Nanobody design against integration host factor

The target is integration host factor from Actinomycetota: MAPPQLTDAQRRAALAKAAEARRVRAEMKELLRTGSLNLSEVFERAEDEQIVANTKVFAVLISLPGFGKIKAKRLMEDLSIAENRRVRGLGDRQRAKLLEIFS

The starting nanobody, numbered sequentially along the chain, is: QVQLAETGGGLVQPGGARTLSCAASESISSFLMVGWYRQAPGKPRELVAEILRGDFVFYGDSLKGRFTISRDNAANTVNLQMNNLAPEDTALYYCNALSITRGGHYRYWGQGTQVTVSS

Co-folded model of the target and the binder:
């Protein structure tokens, strides 16, 4: 007996959720780029918004003004933050150090 | 209106050393980044070094470990120590600061200080 496949409704719901996540993250990144949202506010939003909490730290850092991929990678290495770490997965020391820098 | 003032430029012999200093009209700690860029004749402006709040530093790739950036909070300056200078280091050196506020982000530039390494 073959395992059940996703229903059309389940497939549509998954696509809608993915589209919402892309929209929320694109808006967040634009606000970071302009300075209208800071890192402290991202961490606050992550407490209640799963899409924000599940965003990669790398993606957040490269959205900040003056911060490209090279600087973000180097900073994450210096702080021992794994390349694929998500906002929800930051340790207390890592979070505090990032806030000290970007506050 | 933030103002940045560079000092320490001038003529130097190959193999020599020089320290550039950048003074700011506001506290250096109020900026996310402060650093140095340079522009040689006929070349694009390039990053030399930047110091991030929290004392993390970034260096341009072409420097081969010869330059060191540091922050002096008591003097309110960001300094660039340049060692083993070569004619290729001849350029106009600019201080640059990046401020990020709720209203936006702003980059400020000094007027530049010329470093000339005699051939």

Every structure and binding effect here is predicted by computation, and none is measured.

Step 1. We begin with L to Y at position 52 of the nanobody, in CDR2, where leucine rests against the target's F67 and I101. The modelled interaction gets stronger. Tyrosine keeps both partners and adds a hydrogen bond to target K71, probably because its ring suits the hydrophobic patch while its hydroxyl reaches a polar neighbour. This becomes the parent, the running best that we build on and compare against.

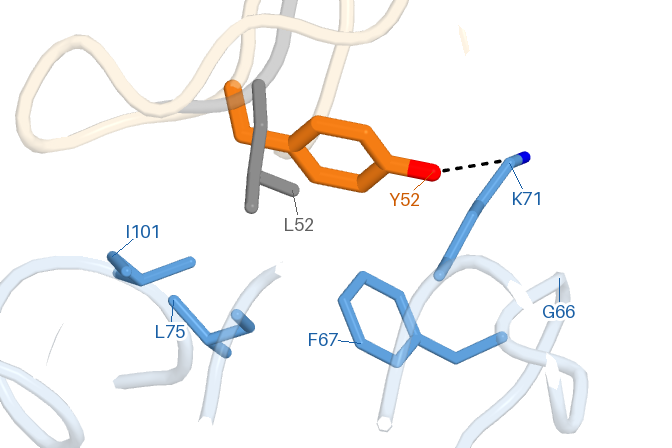
L to Y at position 52 near target F67, K71 and I101, with the old side chain gray, the new one orange and target residues blue. Here and below, any dashes link polar atoms that lie close in one sampled model; a bond that most other predictions lack is treated as absent in the text.

Step 2. Two CDR2 swaps come together: R to K at position 53 and F to Y at position 58. The arginine touches target I101 and hydrogen-bonds to the S103 backbone; the phenylalanine lies against target I70, K71 and R74. This variant is expected to be a weaker binder. Lysine keeps the hydrogen bond but loses I101, and tyrosine loses R74. Either loss of packing could be responsible, and the parent stays.

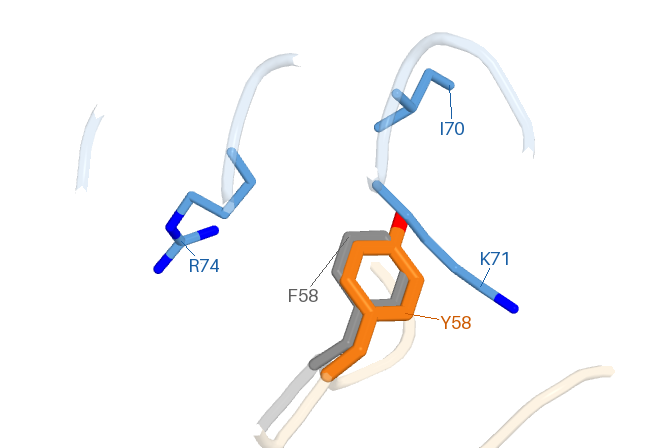
F to Y at position 58, with target I70, K71 and R74.

Step 3. Now we try E to W at position 50, I to Q at position 100 and R to N at position 102. In CDR2, the glutamate forms a salt bridge with target K71. In CDR3, the isoleucine touches target P65, while the arginine bonds to the target's S36 backbone and pairs with E41. The modelled interaction gets much weaker, with no reliable placement on the target. Removing charged partners at both ends of the site is a plausible cause, though no single swap can be blamed.

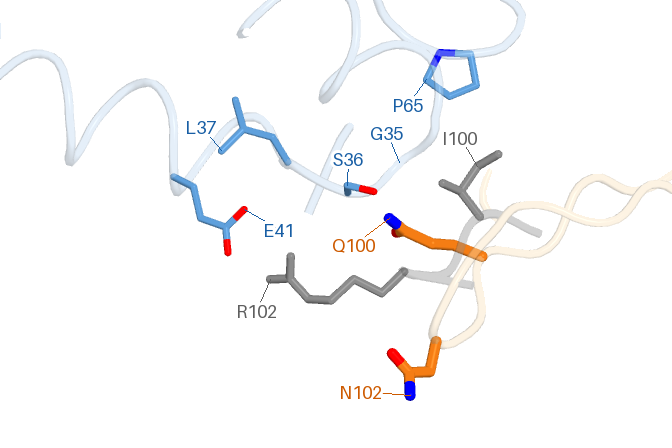
R to N at position 102 and I to Q at position 100, overlaid on the parent's pose near target S36, E41 and P65.

Step 4. The swaps are F to I at position 56 and R to K at position 102. The CDR2 phenylalanine covers target F67, R74 and L75, and the arginine engages target S36 and E41. We get what is expected to be a much weaker binder, with no trustworthy pose. Lysine preserves the positive charge, so suspicion falls more on isoleucine, which may cover too little of the surface the ring spans.

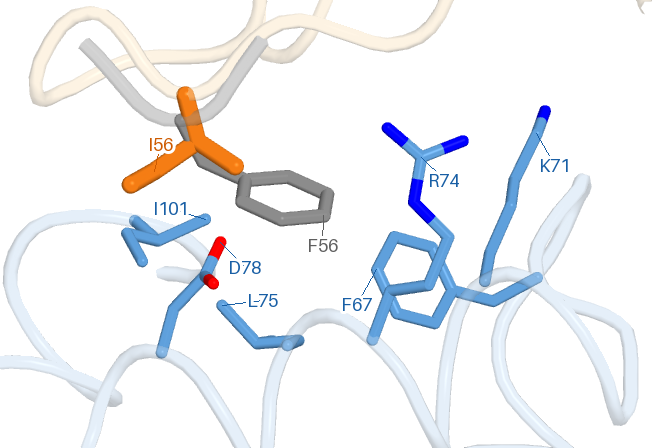
F to I at position 56, with target F67, R74 and L75.

Step 5. Here is a single swap, E to L at position 50, at the residue that pairs with target K71. The modelled interaction becomes far weaker, and the binder's position is uncertain. Leucine is similar in size to glutamate but cannot balance the lysine's charge, which suggests that this salt bridge anchors the complex. Its loss alone could also explain step 3.

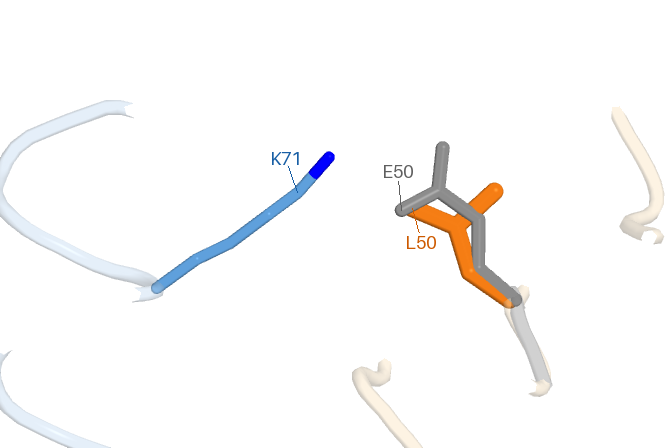
E to L at position 50, overlaid on the parent's pose beside target K71.

Step 6. We combine L to W at position 32, Y to L at position 52, F to D at position 58 and R to Y at position 102. The CDR1 leucine touches target F102. The other old residues meet, respectively, the target's F67, I101 and K71; its I70, K71 and R74; and its S36 and E41. A much weaker binder is expected, and no dependable pose emerges. Undoing step 1 and putting a charge where a ring packed may both hurt, but their effects cannot be separated from the rest.

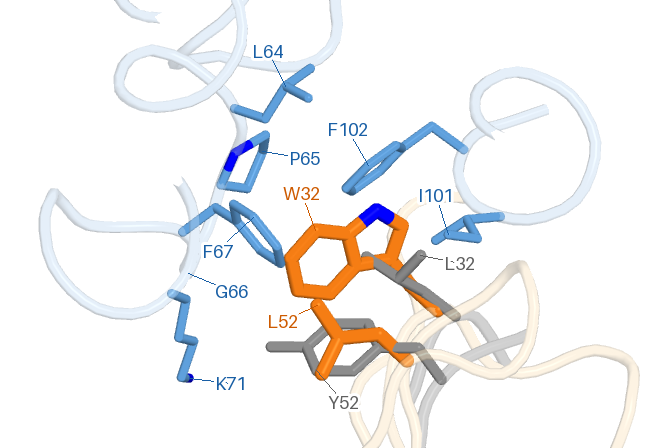
L to W at position 32 and Y to L at position 52, overlaid on the parent's pose near target F67, I101 and F102.

Step 7. Next come L to R at position 32, F to K at position 56 and R to H at position 102. The old residues contact, in turn, target F102, the target's F67, R74 and L75 patch, and target S36 and E41. The modelled interaction weakens. The binder adopts a different pose: its arginine bonds to the target's I101 backbone, its lysine lies against target E100, and its histidine grazes target G66 and K71. Losing the ring and the E41 pairing may be what dislodges it, and we keep the parent.

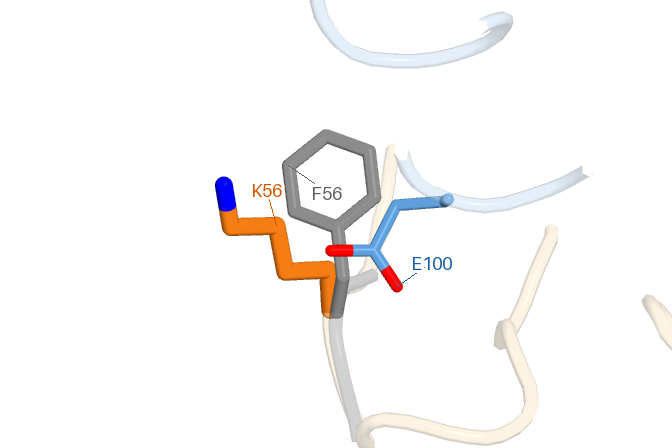
F to K at position 56 beside target E100, with the old binder overlaid on the new pose.

Step 8. In CDR3 we make I to V at position 100 and H to Y at position 105. Both old residues touch target P65, and the histidine also bonds to the target's R33 backbone. The modelled interaction is essentially unchanged. Valine makes no lasting contact, while tyrosine gives up the hydrogen bond and lies against target G35 and P65. Small gains and losses may cancel, and neither swap is carried forward.

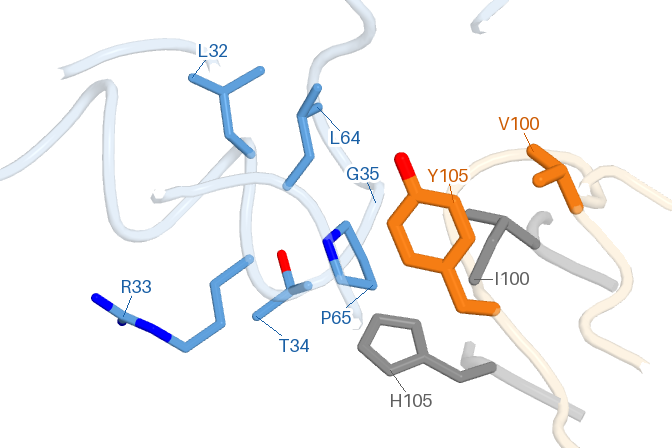
H to Y at position 105 and I to V at position 100, with target R33, G35 and P65.

Step 9. The swaps are Y to I at position 52, F to R at position 56 and I to Y at position 100. The two old rings share target F67, with the tyrosine also reaching I101 and K71 and the phenylalanine R74 and L75; the isoleucine touches target P65. This is expected to be a far weaker binder, and it cannot be placed with confidence. Removing both rings probably strips the hydrophobic centre, and arginine may be unwelcome near the target's positive charges.

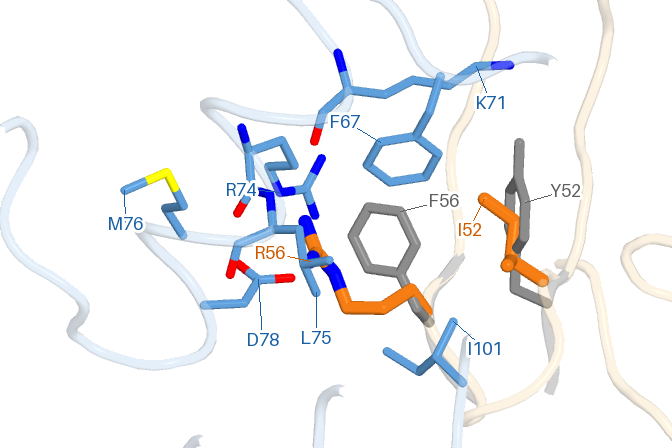
Y to I at position 52 and F to R at position 56, overlaid on the parent's pose near target F67, R74 and L75.

Step 10. We try L to W at position 98 and R to K at position 102. The CDR3 leucine only brushes target P65, and the arginine holds target S36 and E41. The variant is expected to bind about as well as the parent, which stays. Tryptophan spreads over target P65 and G66, and lysine keeps the salt bridge, though the hydrogen bonds to the target's S36 and R33 backbones go. Lysine seems tolerable here, which points again to position 56 in step 4.

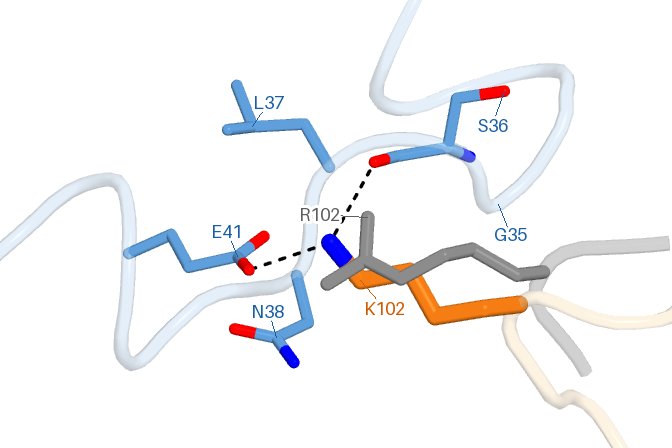
R to K at position 102, with target S36 and E41.

Step 11. Staying in CDR3, we make G to R at position 103 and H to P at position 105. The glycine has no persistent contact; the histidine meets the target's R33 backbone and P65. The result is expected to be a stronger binder and becomes the parent. Arginine only skims target T34, while proline sits against target T34 and P65. Replacing glycine and introducing proline both restrict a backbone, so a stiffer loop may explain the gain.

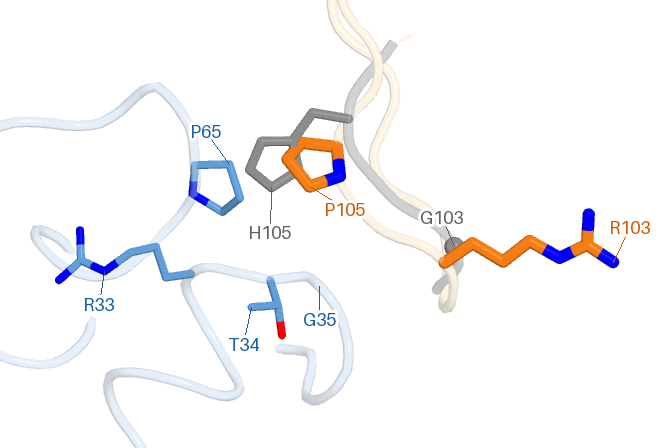
H to P at position 105 and G to R at position 103, with target T34 and P65.

Step 12. Now we have L to R at position 32, F to Y at position 56 and F to I at position 58. The old residues touch, respectively, target F102; target F67, R74 and L75; and target I70 and K71. The modelled interaction strengthens, and all three swaps carry forward. Arginine adds a hydrogen bond to the target's F102 backbone. Tyrosine lies against target L75 and I101 and hydrogen-bonds to D78, while isoleucine meets target F67 and K71. Together these gains apparently outweigh the loss of binder Y52's bond to K71 and binder R102's links to S36 and E41.

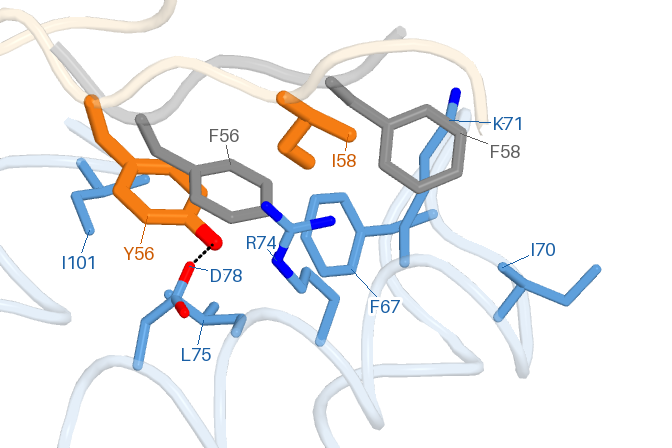
F to Y at position 56 and F to I at position 58, with target F67, K71, L75, D78 and I101.

Step 13. The swaps are R to H at position 53, V to T at position 57, I to V at position 100 and R to N at position 107. The first arginine touches target I101 and bonds to S103, the valine has no regular partner, and the isoleucine meets target P65. The second arginine, in CDR3, sits near the like-charged target K71. We obtain what is expected to be a stronger binder, our new parent. Histidine rests against I101 and S103, the new valine keeps P65, and threonine and asparagine make no stable contact. Binder R102 regains S36 and E41, and binder G104 forms a backbone hydrogen bond with target T34. Relief of charge repulsion may contribute, but no swap is isolated.

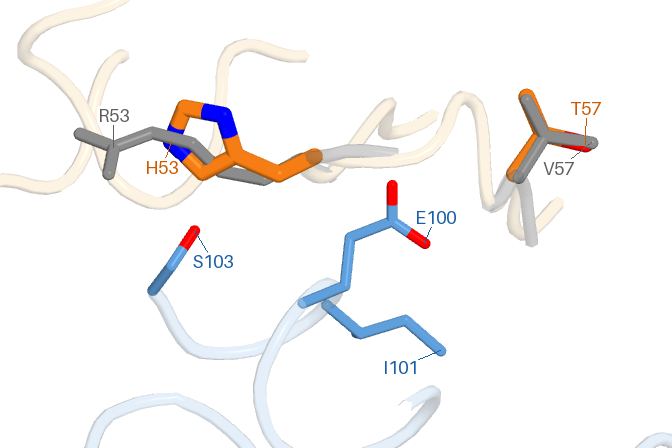
R to H at position 53 and V to T at position 57, with target E100, I101 and S103.

Step 14. We make R to V at position 32, H to K at position 53, I to D at position 58 and R to T at position 103. In order, the old residues bond to target F102, touch target I101 and S103, touch target F67 and K71, and graze target T34. The modelled interaction gets much weaker, leaving no credible pose. Valine cannot supply arginine's hydrogen bond, and aspartate is a poor match for the F67 ring, so several losses may add up.

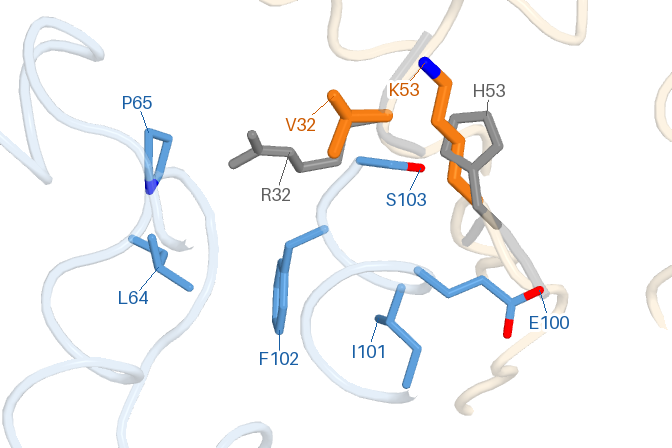
R to V at position 32 and H to K at position 53, overlaid on the parent's pose near target I101, F102 and S103.

Step 15. This set is R to Q at position 32, V to M at position 34, R to A at position 103 and N to D at position 107. The first arginine bonds to target F102 and the second skims target T34; the CDR1 valine and the asparagine have no steady partners. A far weaker binder is expected. Glutamine still touches F102 but bonds to the target's I101 backbone, and the other new residues make no lasting contact. The pose shifts, gaining framework contacts with target K71 and R74 but losing CDR2 contacts with target F67, K97 and S103. That shift may be the cost, though its trigger is unclear.

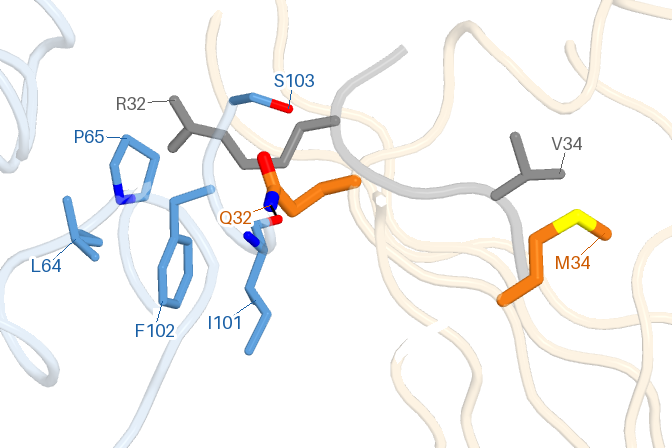
R to Q at position 32 and V to M at position 34, with target I101, F102 and S103.

Step 16. We reverse a charge with R to E at position 103, where arginine lightly brushes target T34. The modelled interaction stays about the same, and the parent is kept. Glutamate brushes T34 too. Charge apparently matters little here, so the gain in step 11 is unlikely to come from arginine's charge.

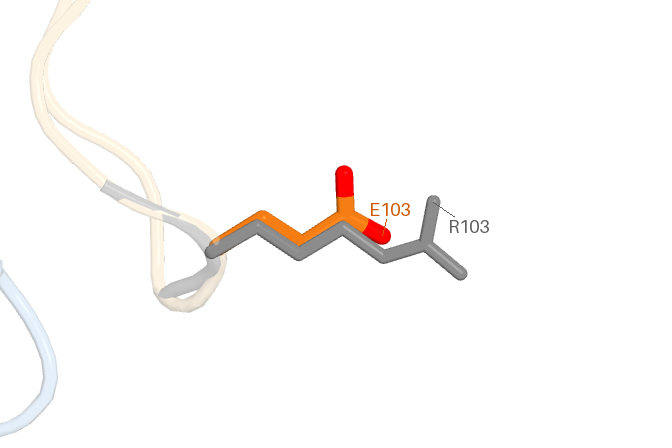
R to E at position 103, with no target residue close enough to be drawn.

Step 17. The swaps are Y to F at position 52, L to N at position 98, T to L at position 101 and R to N at position 102. The old residues meet, in turn, target F67 and I101, target P65, target T34 and G35 (faintly), and target S36 and E41. The modelled interaction becomes much weaker. Phenylalanine keeps tyrosine's packing, but none of the new CDR3 residues holds the target, and binder R32 loses its bond to the F102 backbone. The loosened CDR3 is the likeliest cause.

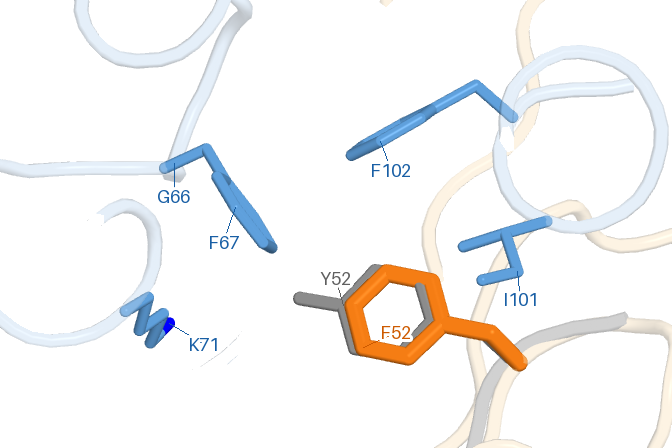
Y to F at position 52, with target F67, K71 and I101.

The best design overall comes from step 13 and includes the swaps of steps 1, 11 and 12. It is expected to be a much stronger binder than the start, and its interface is predicted with confidence.

Its sequence is: QVQLAETGGGLVQPGGARTLSCAASESISSFRMVGWYRQAPGKPRELVAEIYHGDYTIYGDSLKGRFTISRDNAANTVNLQMNNLAPEDTALYYCNALSVTRRGPYNYWGQGTQVTVSS

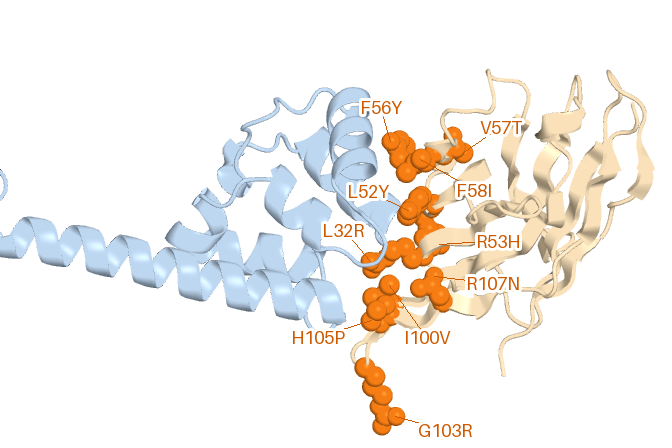
The final complex, with the target pale blue, the binder pale orange and side chains that differ from the start as orange spheres.

So what does this target want? The predictions favor an acidic residue at binder position 50, facing target K71. Around it they favor hydrophobic cover for target F67, L75 and I101: tyrosine at 52, an aromatic ring at 56, where tyrosine also reaches target D78, and a nonpolar residue such as isoleucine at 58. Binder R32 and H53 hold the target's C-terminal end, while binder Y59 and framework D61 engage target R74.

In CDR3, the predictions favor nonpolar side chains at 98, 100 and 105 against target P65, a long positive one at 102 for target E41, and perhaps a neutral one at 107. Position 103 accepts either charge.

The clearest thing to avoid is a hydrophobic replacement for binder E50. Variants that remove the ring at 56, put aspartate at 58 or strip the CDR3 contacts are also expected to be weaker binders, although those swaps always come with others.